# Designing a minibinder for a putative DNA-binding protein from Nocardiaceae

Target sequence: MEAACKPVDQQEWVRILRRVRMTPGTKYLGLMMSTYANFDGTRVFPGVKKLALVMCVSEKTVKRALRELRDAGMVERVKQGNRHNGDADEYRLTVPADLLDRPMLDPEEEHMSEGH

Starting binder: SYAYVLKLMKKLAQVILKFIKTGKLDKKKVQEVQMQILEFFAENGLPQEYLNLFFEANVILLDSTAGKPTKKEGIRRAKDLIKKLDKAIAKEQ

Co-folded model of the target and the binder:
Amino acid sequence: MEAACKPVDQQEWVRILRRVRMTPGTKYLGLMMSTYANFDGTRVFPGVKKLALVMCVSEKTVKRALRELRDAGMVERVKQGNRHNGDADEYRLTVPADLLDRPMLDPEEEHMSEGH
Amino acid sequence: SYAYVLKLMKKLAQVILKFIKTGKLDKKKVQEVQMQILEFFAENGLPQEYLNLFFEANVILLDSTAGKPTKKEGIRRAKDLIKKLDKAIAKEQ
């Protein structure tokens, strides 16, 4: 099915991310990625290695969380990177057309406290 | 208030400074403070100049974990960031 994933600006994207039910680690990756985005949600390209070092997690953890974001339609790869040149993959912030059909958190559950 | 989140960024910079001086990174504290800053950002937004201070802290952390700057240069960068944060906090109070 062609999911009508729409580009979205940075601020709206982060508000939506807070309310979508995901693992807390994936939400924190998404929030960290969004700080690298242009205001219009474009040019998100921090790279797996950089994110892992900054967030103090493994590269495997970053890759897993990034896959969850992609599967949820919350990020879209627009350019594949080149490891020989040190180029990271480039992403864009998106929202899926079926956003309201997804499990959403209540306002009180929006805290990312489950990351014991 | 932006003073609140700027104080969180100062705490992050202090954890990074301690890491550079001792070689021991308190990963849980870094993650806890980053999450608090990101929660604030998600709820309230941040002016670009303050988001840049958070970014600067993360660059210092990244470089230091990669072993790139000298210990002396890392300390200088972290202390300069703390000074910028103190000025920003004073402006917001």

However plausible, all structures and binding effects described here are computed, not measured.

## The central helical face

The first mutant combines K27A, L38F and F54W. In the parent, the best binder so far, K27 touches target C56, L38 rests on target L31 and M32, and F54 on target M32 and T35. Were the binder to take on these changes, the predicted result would be weaker binding. The binder shifts: F38 meets target P24, K27 and Y28, W54 meets target L31, and binder Q31 and Q34 lose their hydrogen bonds to the target backbone. The larger side chains may force this displacement.

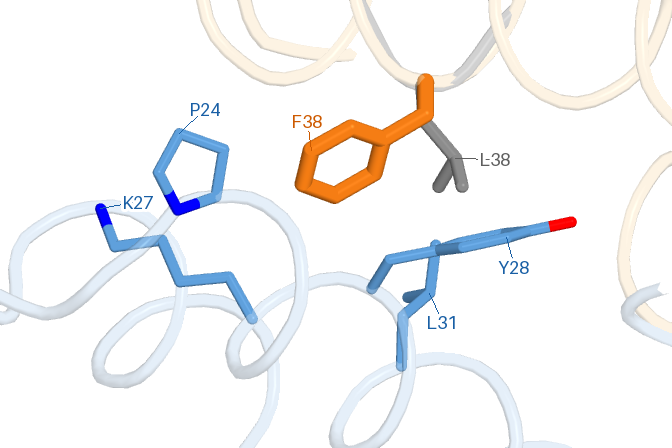
L38F near target P24, K27, Y28 and L31, with the parent overlaid on the new pose (old side chain gray, new orange, target blue). Throughout, dashed lines are the polar contacts of just the one model drawn; only those that persist from model to model count as bonds in the text.

Next come K28G, F55M and L61Y. Binder K28 has no steady partner, while F55 lies against target Y36 and L61 against target V54. Modeling suggests a large loss of affinity, with no reliable bound arrangement. Glycine may weaken helix 2, or tyrosine may crowd the interface.

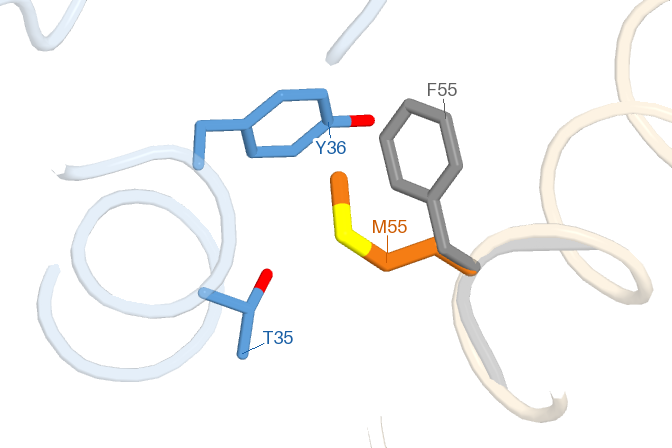
F55M, overlaid on the parent's pose, near target T35 and Y36.

M35E, A42V and G45N alter a methionine on target Y28, an alanine against target R18 and L31, and a loop glycine grazing target Q11. The computed verdict is a severely impaired binder. No dependable complex emerges, perhaps because a charge replaces nonpolar packing or valine needs more room than alanine.

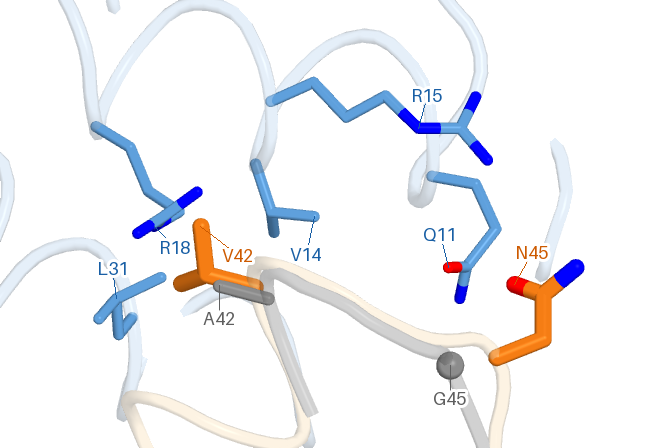
A42V and G45N, placed in the parent's pose, with target Q11, V14, R15, R18 and L31.

Here N58L is examined, at a helix 3 asparagine that contacts target V54. Predicted binding is essentially unaffected, and the parent is kept. Leucine only brushes target M32, Y36 and V54, so its added hydrophobicity probably goes unused.

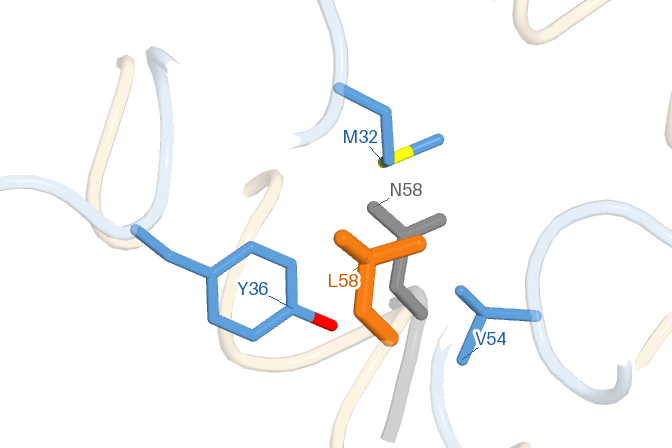
N58L beside target M32, Y36 and V54.

Q34Y replaces a helix 2 glutamine that hydrogen-bonds to the backbone of target V54. With it, the binder is expected to grip less well. Tyrosine lies against target M32 and V54 without that bond, and binder A42 loses contact with target L31. The rigid ring may fit this site poorly.

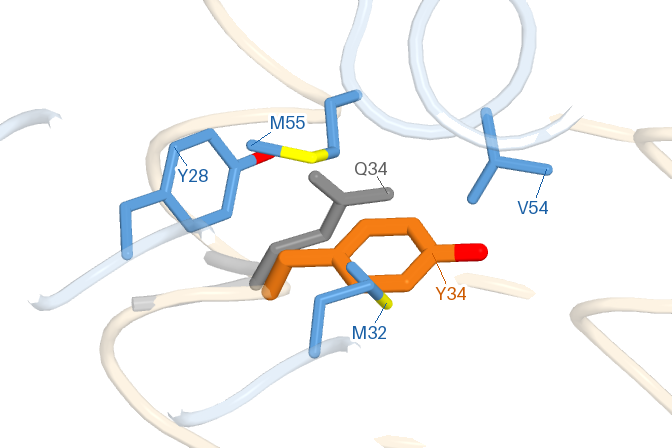
Q34Y among target Y28, M32, V54 and M55.

K27F, L38I and L62E change the lysine on target C56, the leucine on target L31 and M32, and the leucine on target K50, L53 and V54. Together they would be expected to weaken binding greatly. The binder cannot be placed with confidence. Glutamate in a largely nonpolar contact is a plausible cause, though either other change could contribute.

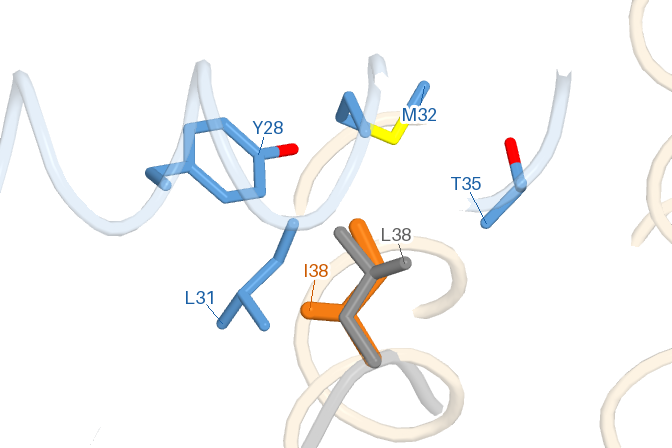
L38I with target Y28, L31, M32 and T35.

L38F, F54L and L61I affect two binder residues that share target M32 and a third that touches target V54. In the model, this mutant loses affinity. F38 spreads across target Y28, L31, M32 and T35, but L54 only skims target T35, and I61 target L53. Binder L51 also leaves target T35, suggesting that helix 3 sits less snugly.

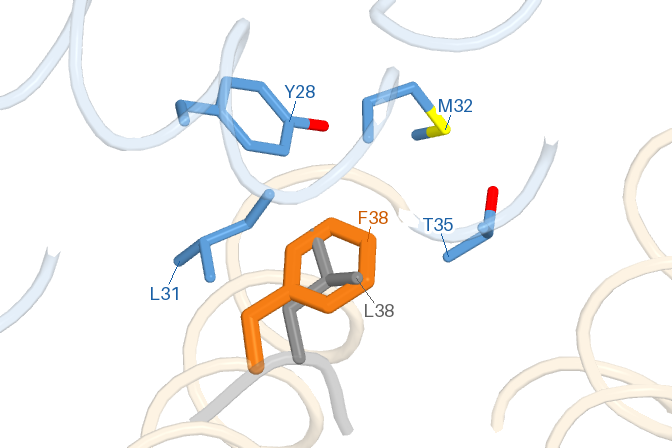
L38F with target Y28, L31, M32 and T35.

## The edges near target R18 and L53

The next mutant carries E43S, M61 in place of leucine (L61M), and T65Y. Binder E43 forms a salt bridge with target R18, L61 touches target V54, and T65 scarcely reaches target L53. The computed verdict is an improved binder, which becomes the parent. Y65 now rests on target L53, M61 keeps the contact with target V54, and the backbone of binder L46 gains a hydrogen bond to target Q11. S43 only grazes target R18. The added packing may outweigh the lost salt bridge, but no single change can take the credit.

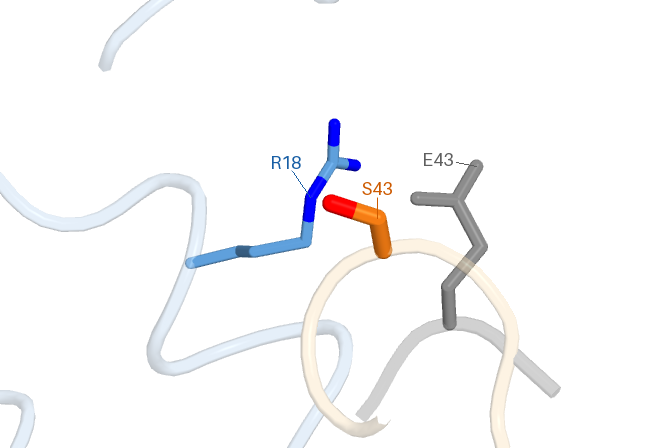
E43S beside target R18.

## Helix 2 and its neighbors

Q34M is examined at a glutamine that now touches target M32 as well as bonding to the backbone of target V54. Predicted binding hardly changes, and glutamine stays. Methionine lies against target Y28 and M32, and binder M35 reaches target L31. Such nonpolar packing may offset the hydrogen bonds lost at binder positions 31, 34 and 39.

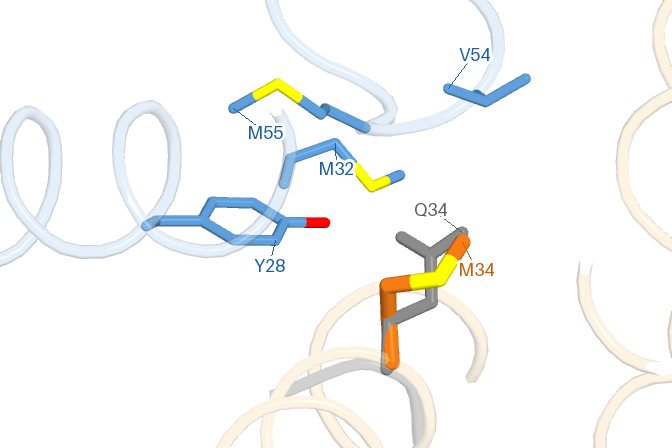
Q34M among target Y28, M32, V54 and M55.

F41D replaces a helix 2 ring that rests on target Q10 and V14. Calculations indicate that it strongly disfavors complex formation, and they yield no trustworthy structure. A likely reason is the cost of stripping water from a carboxylate beside nonpolar target V14.

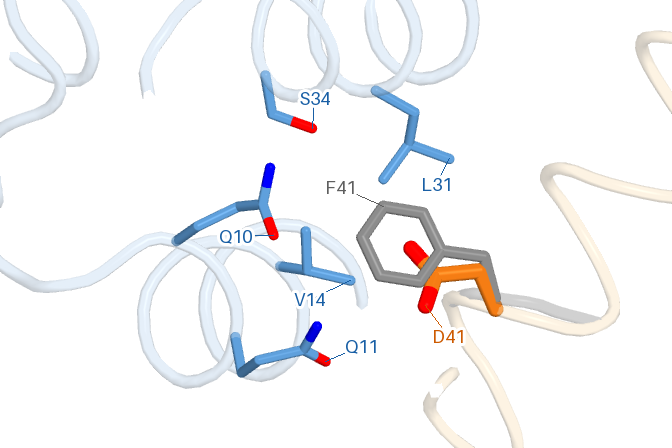
F41D, overlaid on the parent's pose, near target Q10, Q11, V14, L31 and S34.

K27L, Q34F and F55S alter the binder's contacts with target C56, with target M32 and V54, and with target Y36, respectively. With them, the binder is predicted to grip far less well. It finds no convincing position; a rigid ring at 34 may be partly responsible, as Q34Y suggests.

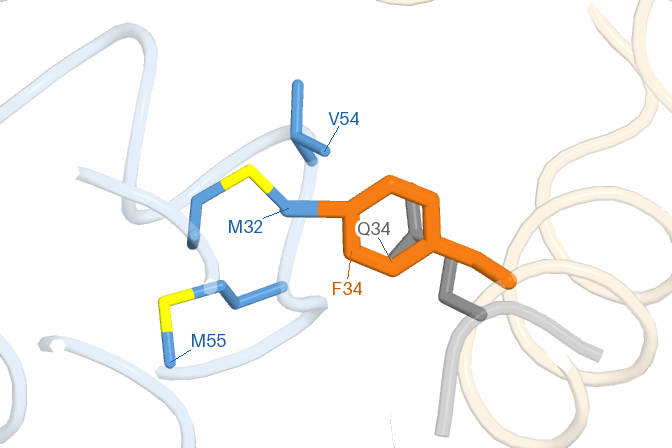
Q34F near target M32, V54 and M55.

L25R, A42G and M61D come next. Binder L25, in a loop, grazes target C56; A42 touches target R18 and L31 and bonds to that arginine through its backbone; M61 lies on target V54. Adopting these changes would bring a large predicted loss of binding. No reliable complex results, possibly because glycine loosens the helix or aspartate suits a valine neighbor poorly.

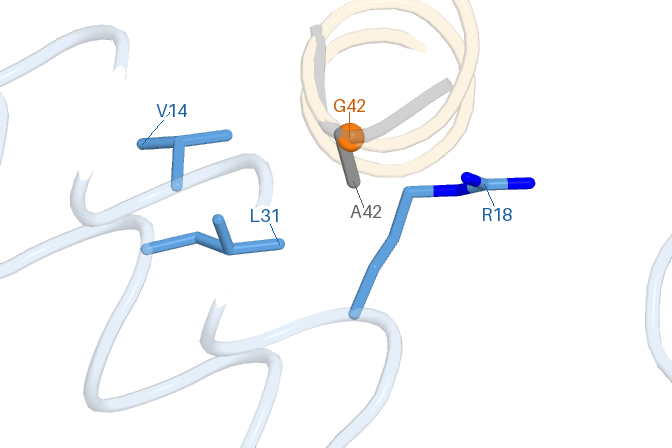
A42G, placed in the parent's pose, with target V14, R18 and L31.

Q31Y removes a binder amide that hydrogen-bonds to the backbone of target M55 and C56. Modeling suggests that affinity falls. Tyrosine instead meets target Y28 and V57, and binder E39 loses its hydrogen bond to target Y28. The ring's packing apparently does not repay the lost polar contacts.

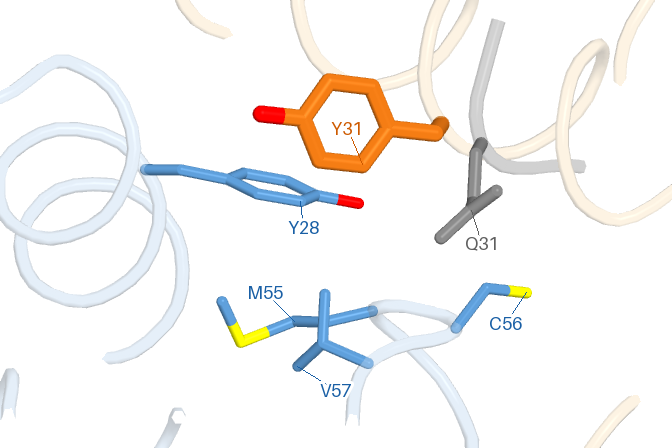
Q31Y among target Y28, M55, C56 and V57.

Q34V changes the glutamine that spans target M32 and the backbone of target V54. The predicted verdict is a greatly impaired binder. Valine touches only target Y28, and contacts are lost at binder Q31, E39 and A42. Short and branched, it probably can supply neither glutamine's hydrogen bond nor methionine's flexible reach.

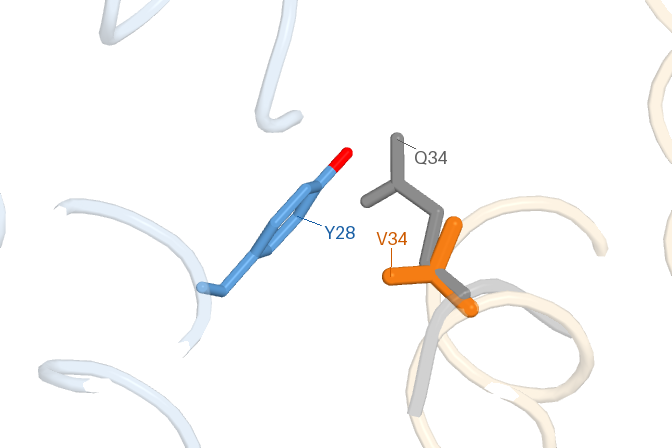
Q34V beside target Y28, with the parent overlaid on the new pose.

M35G, N52V and L62G are examined together. Binder M35 rests on target Y28, N52 has no steady partner, and L62 contacts target K50, L53 and V54. Predicted binding is sharply diminished, leaving the binder's placement uncertain. The glycines likely both remove packing and destabilize their helices.

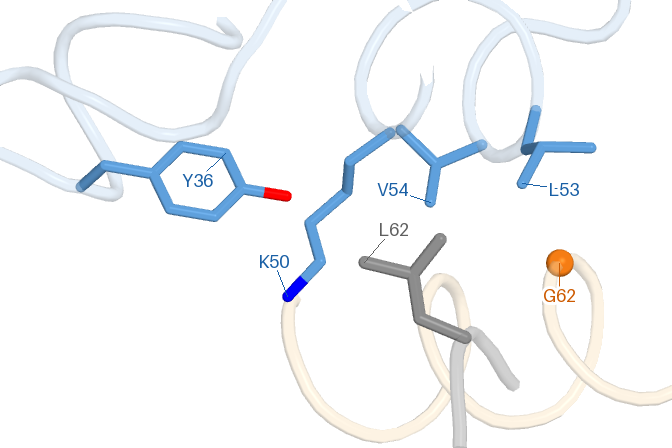
L62G near target Y36, K50, L53 and V54.

E39D shortens a helix 2 glutamate that touches and hydrogen-bonds to target Y28. Calculations indicate that it favors complex formation, and this mutant becomes the parent. Aspartate gives up target Y28 and only brushes target M112, so the contacts do not explain the gain.

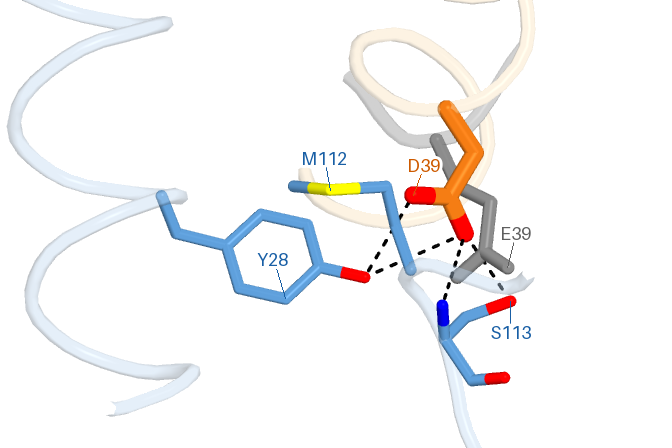
E39D with target Y28, M112 and S113.

## The patch around target Q11 and V14

F41S, L46F and F55R change the ring on target Q10 and V14, the loop residue whose backbone bonds to target Q11, and the ring on target Y36. With them, the binder is expected to grip about as well, and the parent is retained. S41 has no steady contact, F46 skims target Q11 and T35, and R55 skims target T35 and Y36. These sparser contacts do not explain the tolerance, but neither original ring appears indispensable.

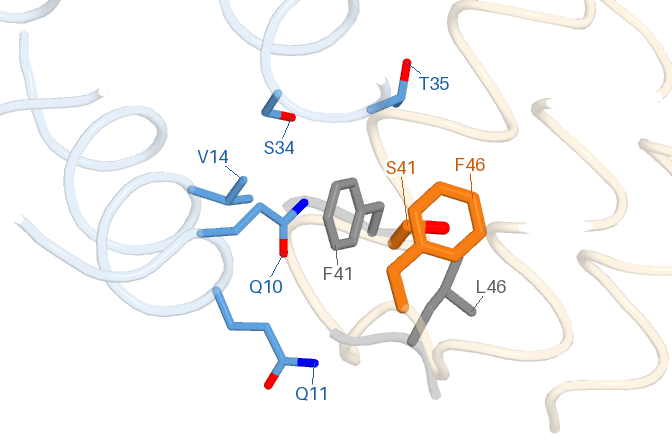
F41S and L46F near target Q10, Q11, V14, S34 and T35.

M35I, A42Y and L46F alter the methionine on target Y28, the alanine against target V14, R18 and L31, and the loop residue bonded to target Q11. Were the binder to adopt them, predicted binding would fall steeply. No credible complex is found. Since L46F is tolerated in the previous combination, suspicion falls on bulky tyrosine at 42 or branched isoleucine at 35.

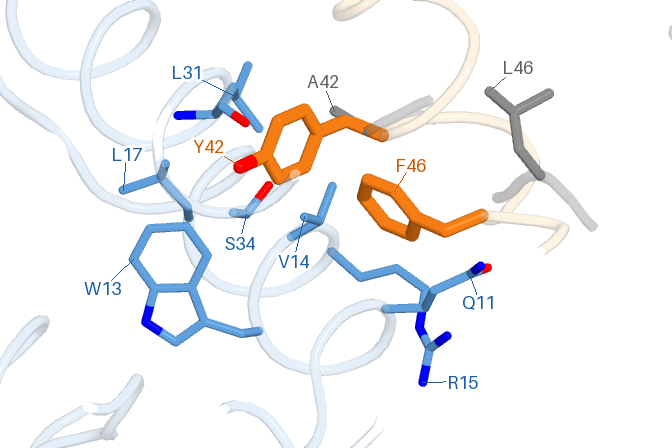
A42Y and L46F, overlaid on the parent's pose, near target Q11, V14, R15 and L31.

## The whole interface

The best design carries E39D, E43S, L61M and T65Y, and is predicted to bind far better than the start. In its confidently modeled complex, binder S43 hydrogen-bonds to target R18.

Final binder: SYAYVLKLMKKLAQVILKFIKTGKLDKKKVQEVQMQILDFFASNGLPQEYLNLFFEANVIMLDSYAGKPTKKEGIRRAKDLIKKLDKAIAKEQ

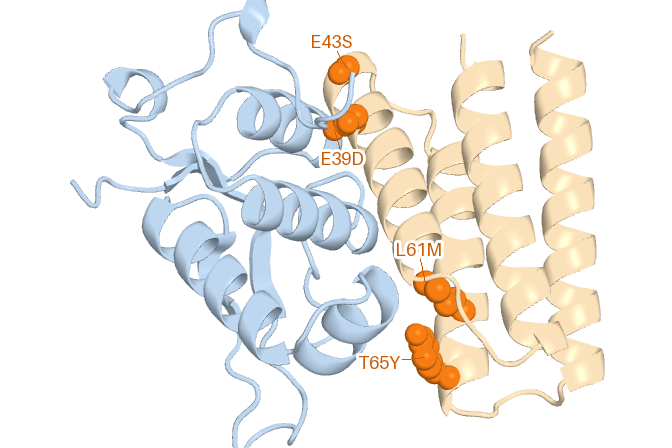
The final complex, with the target pale blue, the binder pale orange and the side chains that differ from the start as orange spheres.

The predictions favor a nonpolar center with polar anchors. Binder M35, L38, L51 and F54 cover target Y28, L31, M32 and T35, while binder M61, L62 and Y65 cover target L53 and V54. Binder position 31 favors glutamine, which bonds to the target backbone, and position 34 a long, flexible glutamine or methionine. Aspartate is preferred to glutamate at 39. Small alanine at 42 and serine at 43 also appear suitable, though tested only in combinations, and positions 41, 55 and 58 allow some variation.

The predictions disfavor tyrosine at 31, tyrosine or valine at 34, and aspartate at 41. Less directly, the combined mutants argue against glycine in the helices, aromatic rings at 38 or 42, and acidic side chains at 35, 61 or 62.